Q: The target is an HTH tetR-type domain-containing protein, with the sequence: MGRRRAFDEDEVVRAAVELFGGRSYDGVSIDDLVNHLGVHRNSLYKTFGSKRGLYLVALRRHLADDVRPLAETLAAATDAATALRLVTSADLGLLLLAAAERAPADEEVATEVTTALATVDQAIADALGIPIDLAAALTATALGLRLRGDPGGAGAALTRRLDPLD

The starting minibinder is: DADEFIKKFVKLMKKAVNSTDLEDALKIVKEAEELVDKEAKKAGDDEERKNLVKAAQGFLAYVILVKLPRLLKKE

Modelled complex:
Amino acid sequence: MGRRRAFDEDEVVRAAVELFGGRSYDGVSIDDLVNHLGVHRNSLYKTFGSKRGLYLVALRRHLADDVRPLAETLAAATDAATALRLVTSADLGLLLLAAAERAPADEEVATEVTTALATVDQAIADALGIPIDLAAALTATALGLRLRGDPGGAGAALTRRLDPLD
Amino acid sequence: DADEFIKKFVKLMKKAVNSTDLEDALKIVKEAEELVDKEAKKAGDDEERKNLVKAAQGFLAYVILVKLPRLLKKE
Repeated sequence: MGRRRAFDEDEVVRAAVELFGGRSYDGVSIDDLVNHLGVHRNSLYKTFGSKRGLYLVALRRHLADDVRPLAETLAAATDAATALRLVTSADLGLLLLAAAERAPADEEVATEVTTALATVDQAIADALGIPIDLAAALTATALGLRLRGDPGGAGAALTRRLDPLD
Repeated sequence: DADEFIKKFVKLMKKAVNSTDLEDALKIVKEAEELVDKEAKKAGDDEERKNLVKAAQGFLAYVILVKLPRLLKKE
């Protein structure tokens, strides 16, 4: 007797983005997903195949909903301080954990993360008219500050000294 | 001098971003950590210099936690 898909797949994926983004891949068990999402274990496996399968779907959703709009917003940035503030304040929890935790062990995650970061870097480089390696350094700084839990101030000091005309 | 620190650190940031080799990246991180440690000792209560050190530490955290593990797996 097979179980029909009776749950809202979109709602499940969005909740998974929240859960994985708050606890990391290794910090979330299948039981945690079952309890948090209000779905049966068999339904999760039937739909997503595995915890890894759900994670990849959640990661891709996060990239589409949170990271791509950030890149679009960055296209309008007029200075490095604004660009850094936008990256620092964006909802990037799952991207950061995917980059730090899963990308070294999972090449498919690594590819998704690399592509997403390259998109952000390029948006900054284009908006500010700076070399891509400097843009990547700014992105890395913003993400590193988030990894350390730094609330700000540090980014402003750095960006004041990156003005190429001073 | 905070301006000298930033000039040196920005150069190291670009090198780290562009590095594709684990040994090269480790050398860059070591050099950057030494530079940051020196600036941290000089900063004292200077809020702007302390904030520059924090930004540099943020960048290094990203390289150590994200970039180095990726380079290690390529070995």

A: Every structure and binding outcome here comes from prediction, and nothing has been measured.

Q: What happens when the binder's Glu47, in helix 3 with no steady target contact, changes to Lys?

A: The predicted effect is strongly negative. Lys47 finds no lasting partner either, and neighbouring Glu48 stops packing against the target's Arg161. Added positive charge may be unwelcome near that arginine.

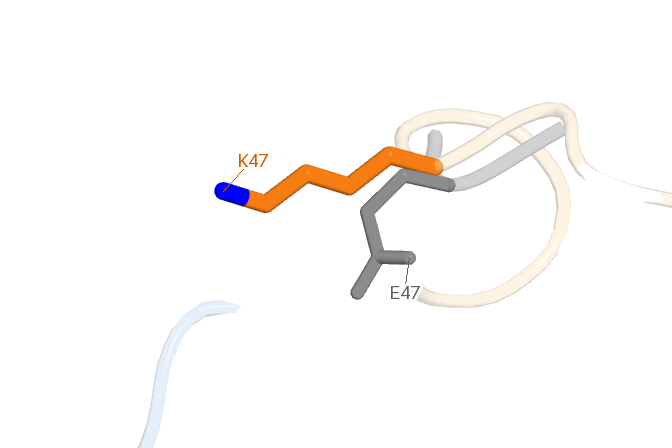
Glu47 to Lys, with no target residue near enough to draw; close-ups show old side chains in gray, new ones in orange and target residues in blue. Only one of the repeated predictions is pictured each time, with dashes for its possible hydrogen bonds; some don't hold up in repeat predictions, and the text doesn't count them.

Q: Asn18, in helix 1, hydrogen-bonds to the target's Asp133. How does Asn18 to Lys fare?

A: It underperforms the starting design in silico. Lys18 rests against Asp133 and forms a salt bridge, so the contacts alone don't explain the loss.

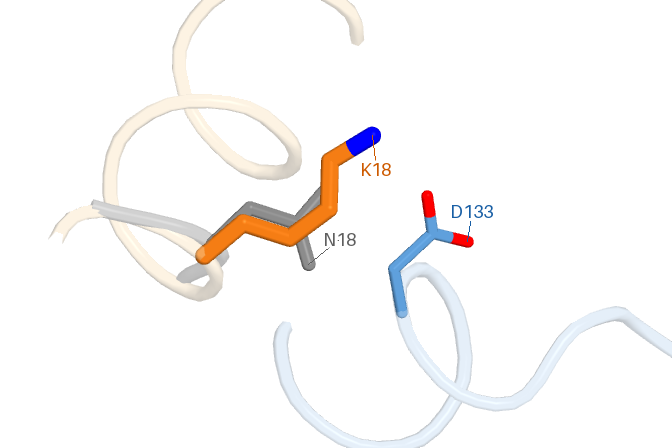
Asn18 to Lys, beside the target's Asp133.

Q: Lys73, in helix 3, lies against the target's Pro104. What about Lys73 to Ala?

A: This candidate outperforms the start in silico and becomes the running best, so Ala73 carries forward. It still touches Pro104, suggesting that a methyl group suffices against the nonpolar ring.

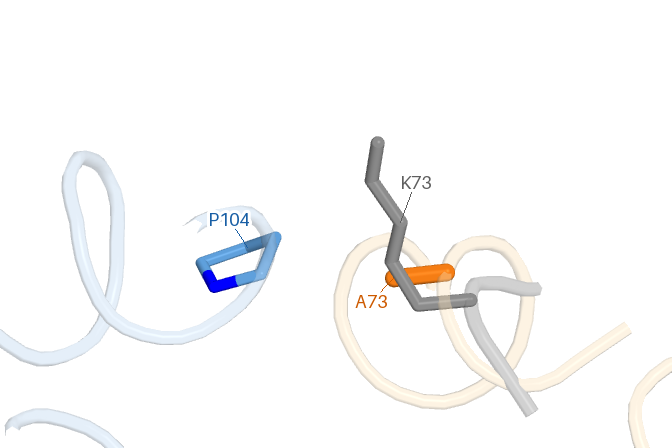
Lys73 to Ala, beside the target's Pro104.

Q: Ala55 sits against the target's Ala154 and Leu158, while Leu65 only grazes its Ala100 and Leu147. What do Ala55 to Leu and Leu65 to Ala do together?

A: They underperform the running best by a wide margin in silico. Leu55 meets the target's Thr141 instead, Ala65 remains marginal, and the binder's Ala61 gains the target's Gly144. In helix 1, Asp3 and Ile6 lose the target's Arg161, and Val17 loses its Asp133. The bulkier Leu55 may shift the binder, though neither change is isolated.

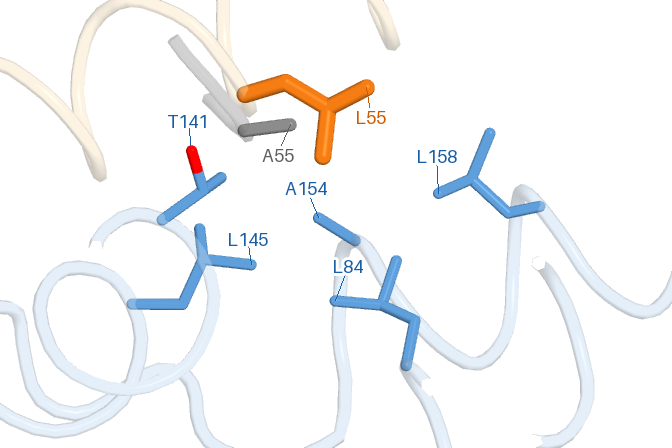
Ala55 to Leu, with the target's Leu84, Thr141, Leu145, Ala154 and Leu158.

Q: Lys14 touches the target's Asp133 and Leu134. Suppose Lys14 to Gln is paired with Ala55 to His, at the Ala154 and Leu158 contact?

A: The predicted effect is very negative, and no reliable bound arrangement emerges. Losing a positive charge near Asp133 or crowding position 55 could each be responsible.

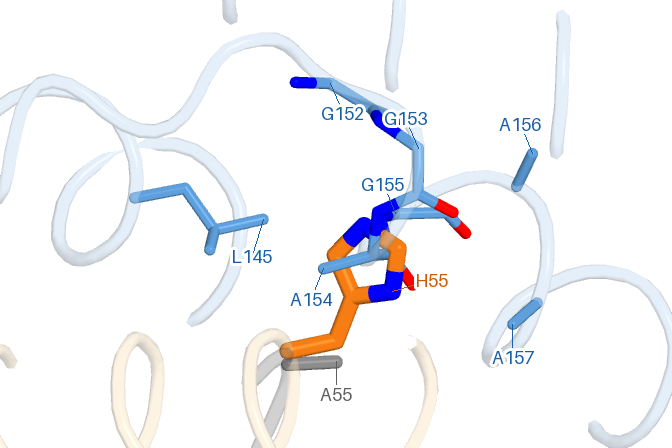
Ala55 to His, overlaid on the earlier design's pose, with the target's Leu145 and Gly152 through Ala157.

Q: Met13, in helix 1, leans on the target's Ala137. How does Met13 to Phe do?

A: It underperforms badly in silico, leaving the binder's placement uncertain. A rigid ring may not fit where flexible methionine does.

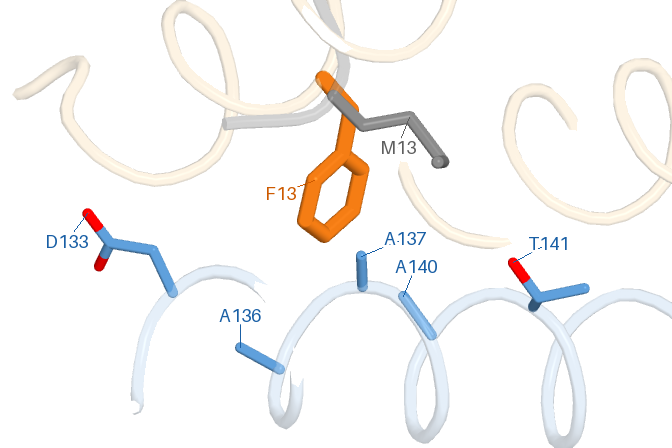
Met13 to Phe, with the target's Asp133, Ala136, Ala137, Ala140 and Thr141.

Q: Asn51, in helix 3, contacts the target's Gly153 and Ala154. What follows from Asn51 to Tyr?

A: A large negative effect is predicted, with no trustworthy pose. Those small target residues let the binder come close, perhaps too close for tyrosine.

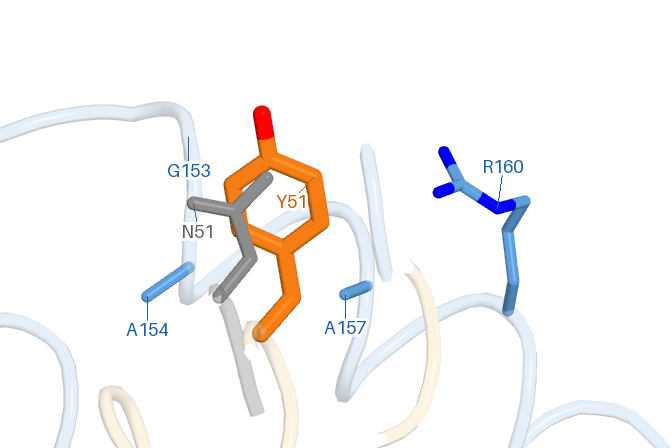
Asn51 to Tyr, with the target's Gly153, Ala154, Ala157 and Arg160.

Q: And Ala55 to Ser alone, against the target's Ala154 and Leu158?

A: This candidate underperforms severely in silico and cannot be placed with confidence. Serine is barely larger, but adds a hydroxyl in nonpolar surroundings and favors helices less. Alongside the leucine and histidine candidates, this suggests position 55 needs to be both small and nonpolar.

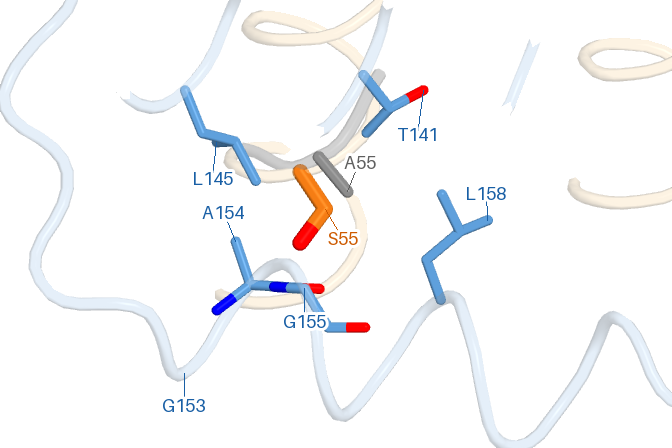
Ala55 to Ser, overlaid on the earlier design's pose, with the target's Thr141, Leu145, Gly153, Ala154, Gly155 and Leu158.

Q: Glu48 packs against the target's Arg161 and forms a salt bridge with it; Lys54 just brushes its Leu145, Asp150 and Ala154. What about Glu48 to Leu with Lys54 to Arg?

A: The predicted effect is sharply negative, and the docking is unresolved. Leucine cannot keep the salt bridge, a plausible cause, but Arg54 may contribute.

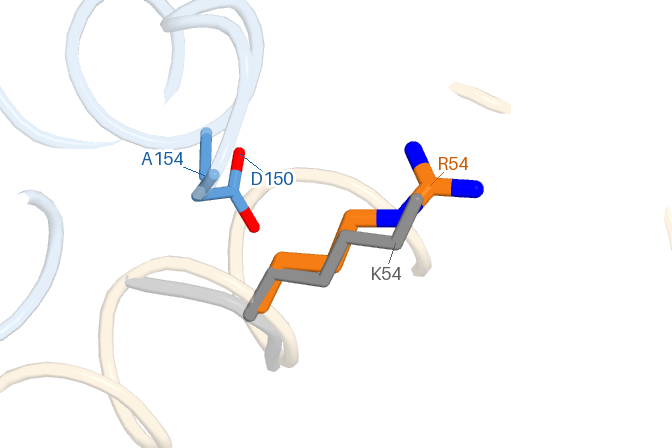
Lys54 to Arg, overlaid on the earlier design's pose, with the target's Asp150 and Ala154.

Q: Tyr62 rests on the target's Ala140 and Leu143, and Arg70 on its Ala103, Pro104 and Ala110. How do Tyr62 to Phe and Arg70 to Phe fare?

A: The pair greatly underperforms in silico. Phe62 keeps both partners, Phe70 keeps only Ala110, and the binder's Lys54 picks up the target's Pro151. Losing arginine's reach and charge may be the cost, though the changes aren't separated.

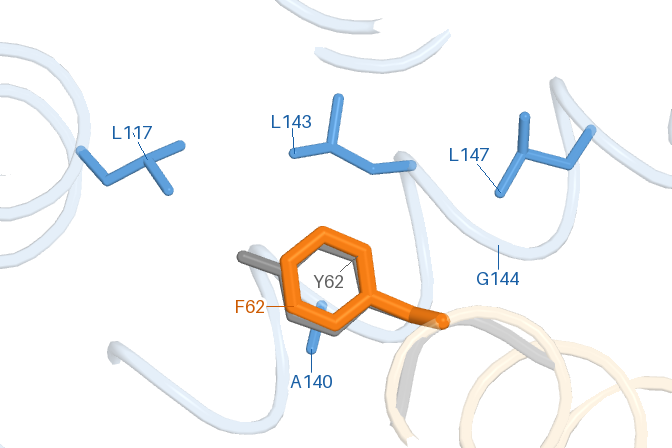
Tyr62 to Phe, with the target's Leu117, Ala140, Leu143, Gly144 and Leu147.

Q: Val66 nestles against the target's Ala99 and Ala100. What does Val66 to Phe do?

A: Its predicted effect is heavily negative. Phe66 keeps both alanines and also reaches the target's Leu96 and Leu147. The extra contacts don't account for the decline, though the ring might overfill the space.

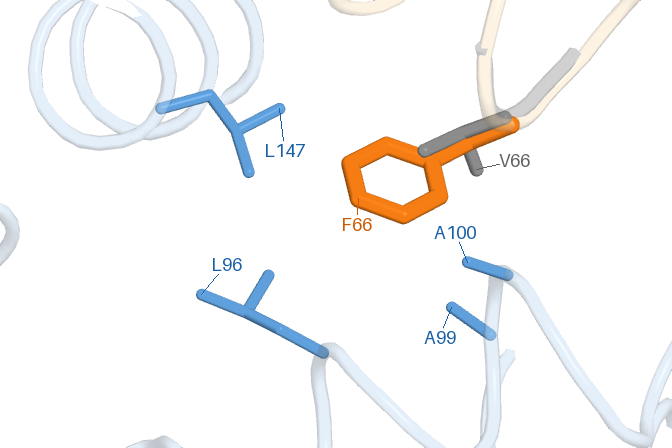
Val66 to Phe, with the target's Leu96, Ala99, Ala100 and Leu147.

Q: Returning to Asn51, by the target's Gly153 and Ala154, what about Asn51 to Leu?

A: The predicted effect is roughly neutral, and the change isn't kept. Leu51 retains both contacts and adds the target's Ala157. With tyrosine in mind, size seems to matter more here than polarity.

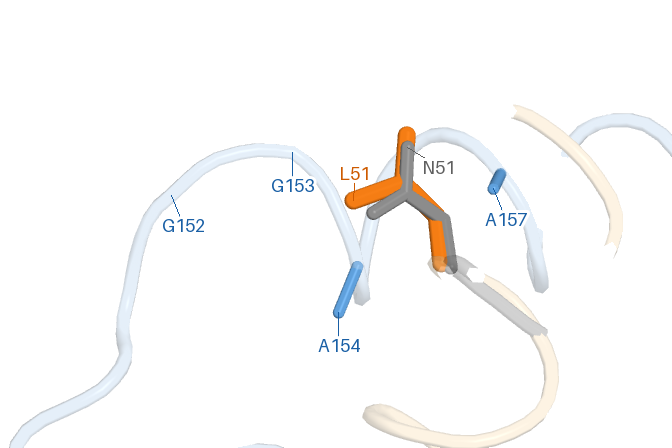
Asn51 to Leu, with the target's Gly152, Gly153, Ala154 and Ala157.

Q: Val17, in helix 1, touches the target's Asp133, Ala136 and Ala137. How does Val17 to Tyr compare?

A: In silico it markedly underperforms the running best. Tyr17 holds only Ala136, probably because its ring cannot settle onto the patch that compact valine covers.

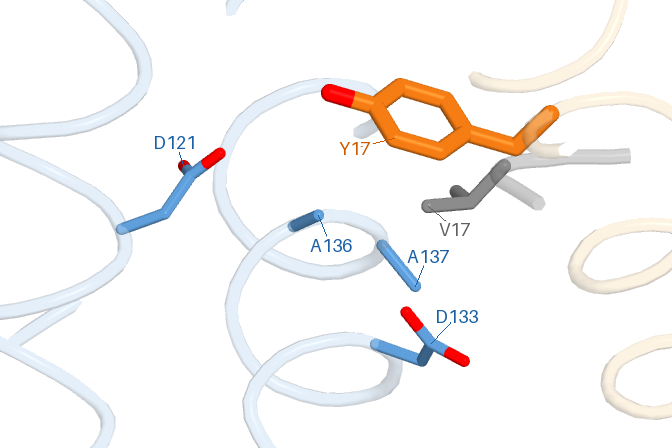
Val17 to Tyr, with the target's Asp121, Asp133, Ala136 and Ala137.

Q: Phe59 covers the target's Ala137, Ala140 and Thr141, and Lys54 skims its Leu145, Asp150 and Ala154. What comes of Lys54 to Met with Phe59 to Gln?

A: The predicted effect is deeply negative, with no dependable complex. Putting a polar amide on that largely nonpolar patch is the likelier cause, but the lost charge at 54 can't be excluded.

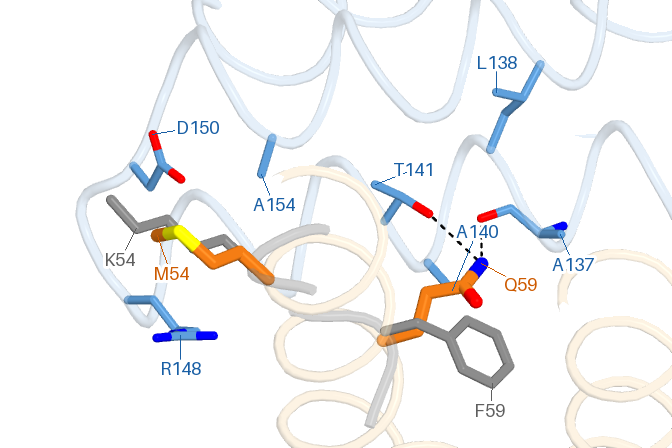
Phe59 to Gln and Lys54 to Met, with the target's Ala137, Leu138, Ala140, Thr141, Arg148, Asp150 and Ala154.

Q: Lys11, in helix 1, has no stable target contact, and Tyr62 meets the target's Ala140 and Leu143. What about Lys11 to Pro with Tyr62 to Phe?

A: The predicted effect is positive, and both changes enter the running best. Pro11 makes no steady contact, Phe62 keeps both partners, and the target's Ala154 now packs against the binder's Lys54 instead of Ala55. Dropping the hydroxyl may suit this nonpolar patch, which would implicate Phe70 in the earlier pairing. Still, neither change is tested alone, and proline usually strains a helix.

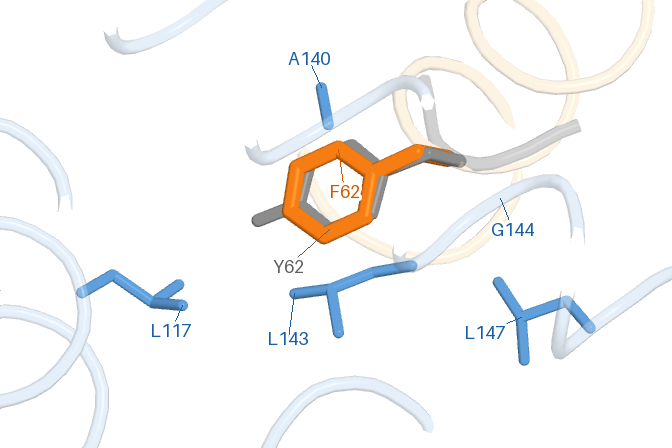
Tyr62 to Phe, with the target's Leu117, Ala140, Leu143, Gly144 and Leu147.

Q: Which design is best overall?

A: The one combining Lys11 to Pro, Tyr62 to Phe and Lys73 to Ala. It outperforms the start in silico, with a confidently predicted interface: DADEFIKKFVPLMKKAVNSTDLEDALKIVKEAEELVDKEAKKAGDDEERKNLVKAAQGFLAFVILVKLPRLLAKE

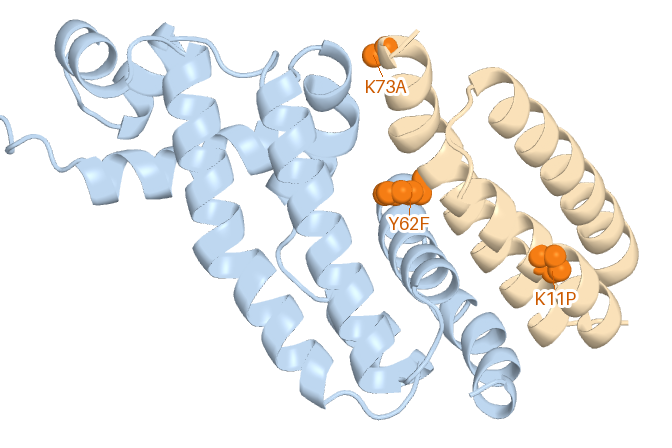
The whole final complex, with the target pale blue, the binder pale orange and side chains that differ from the start as orange spheres.

Q: What does this target want from a binder?

A: The predictions favor closely fitted nonpolar side chains on its alanine-rich helices. On binder helix 3, that means small Ala55 against the target's Leu158, aromatic Phe59 and Phe62 around its Ala140, compact Val66 on its Ala99 and Ala100, and Ala73 at its Pro104. Helix 1 adds flexible Met13 and compact Val17 near the target's Ala137.

Polar contacts flank these: the binder's Asp3 and Glu48 pair with the target's Arg161, Glu48 also with its Arg160, Asn18 with its Asp133, and Gln57 with its Arg148. Binder position 51 accepts a medium side chain, polar or not.

The predictions disfavor aromatic rings at binder positions 13, 17, 51 and 66, lysine at 18 or 47, and even serine at 55. On evidence from paired changes only, they also favor keeping Glu48, Phe59 and Arg70.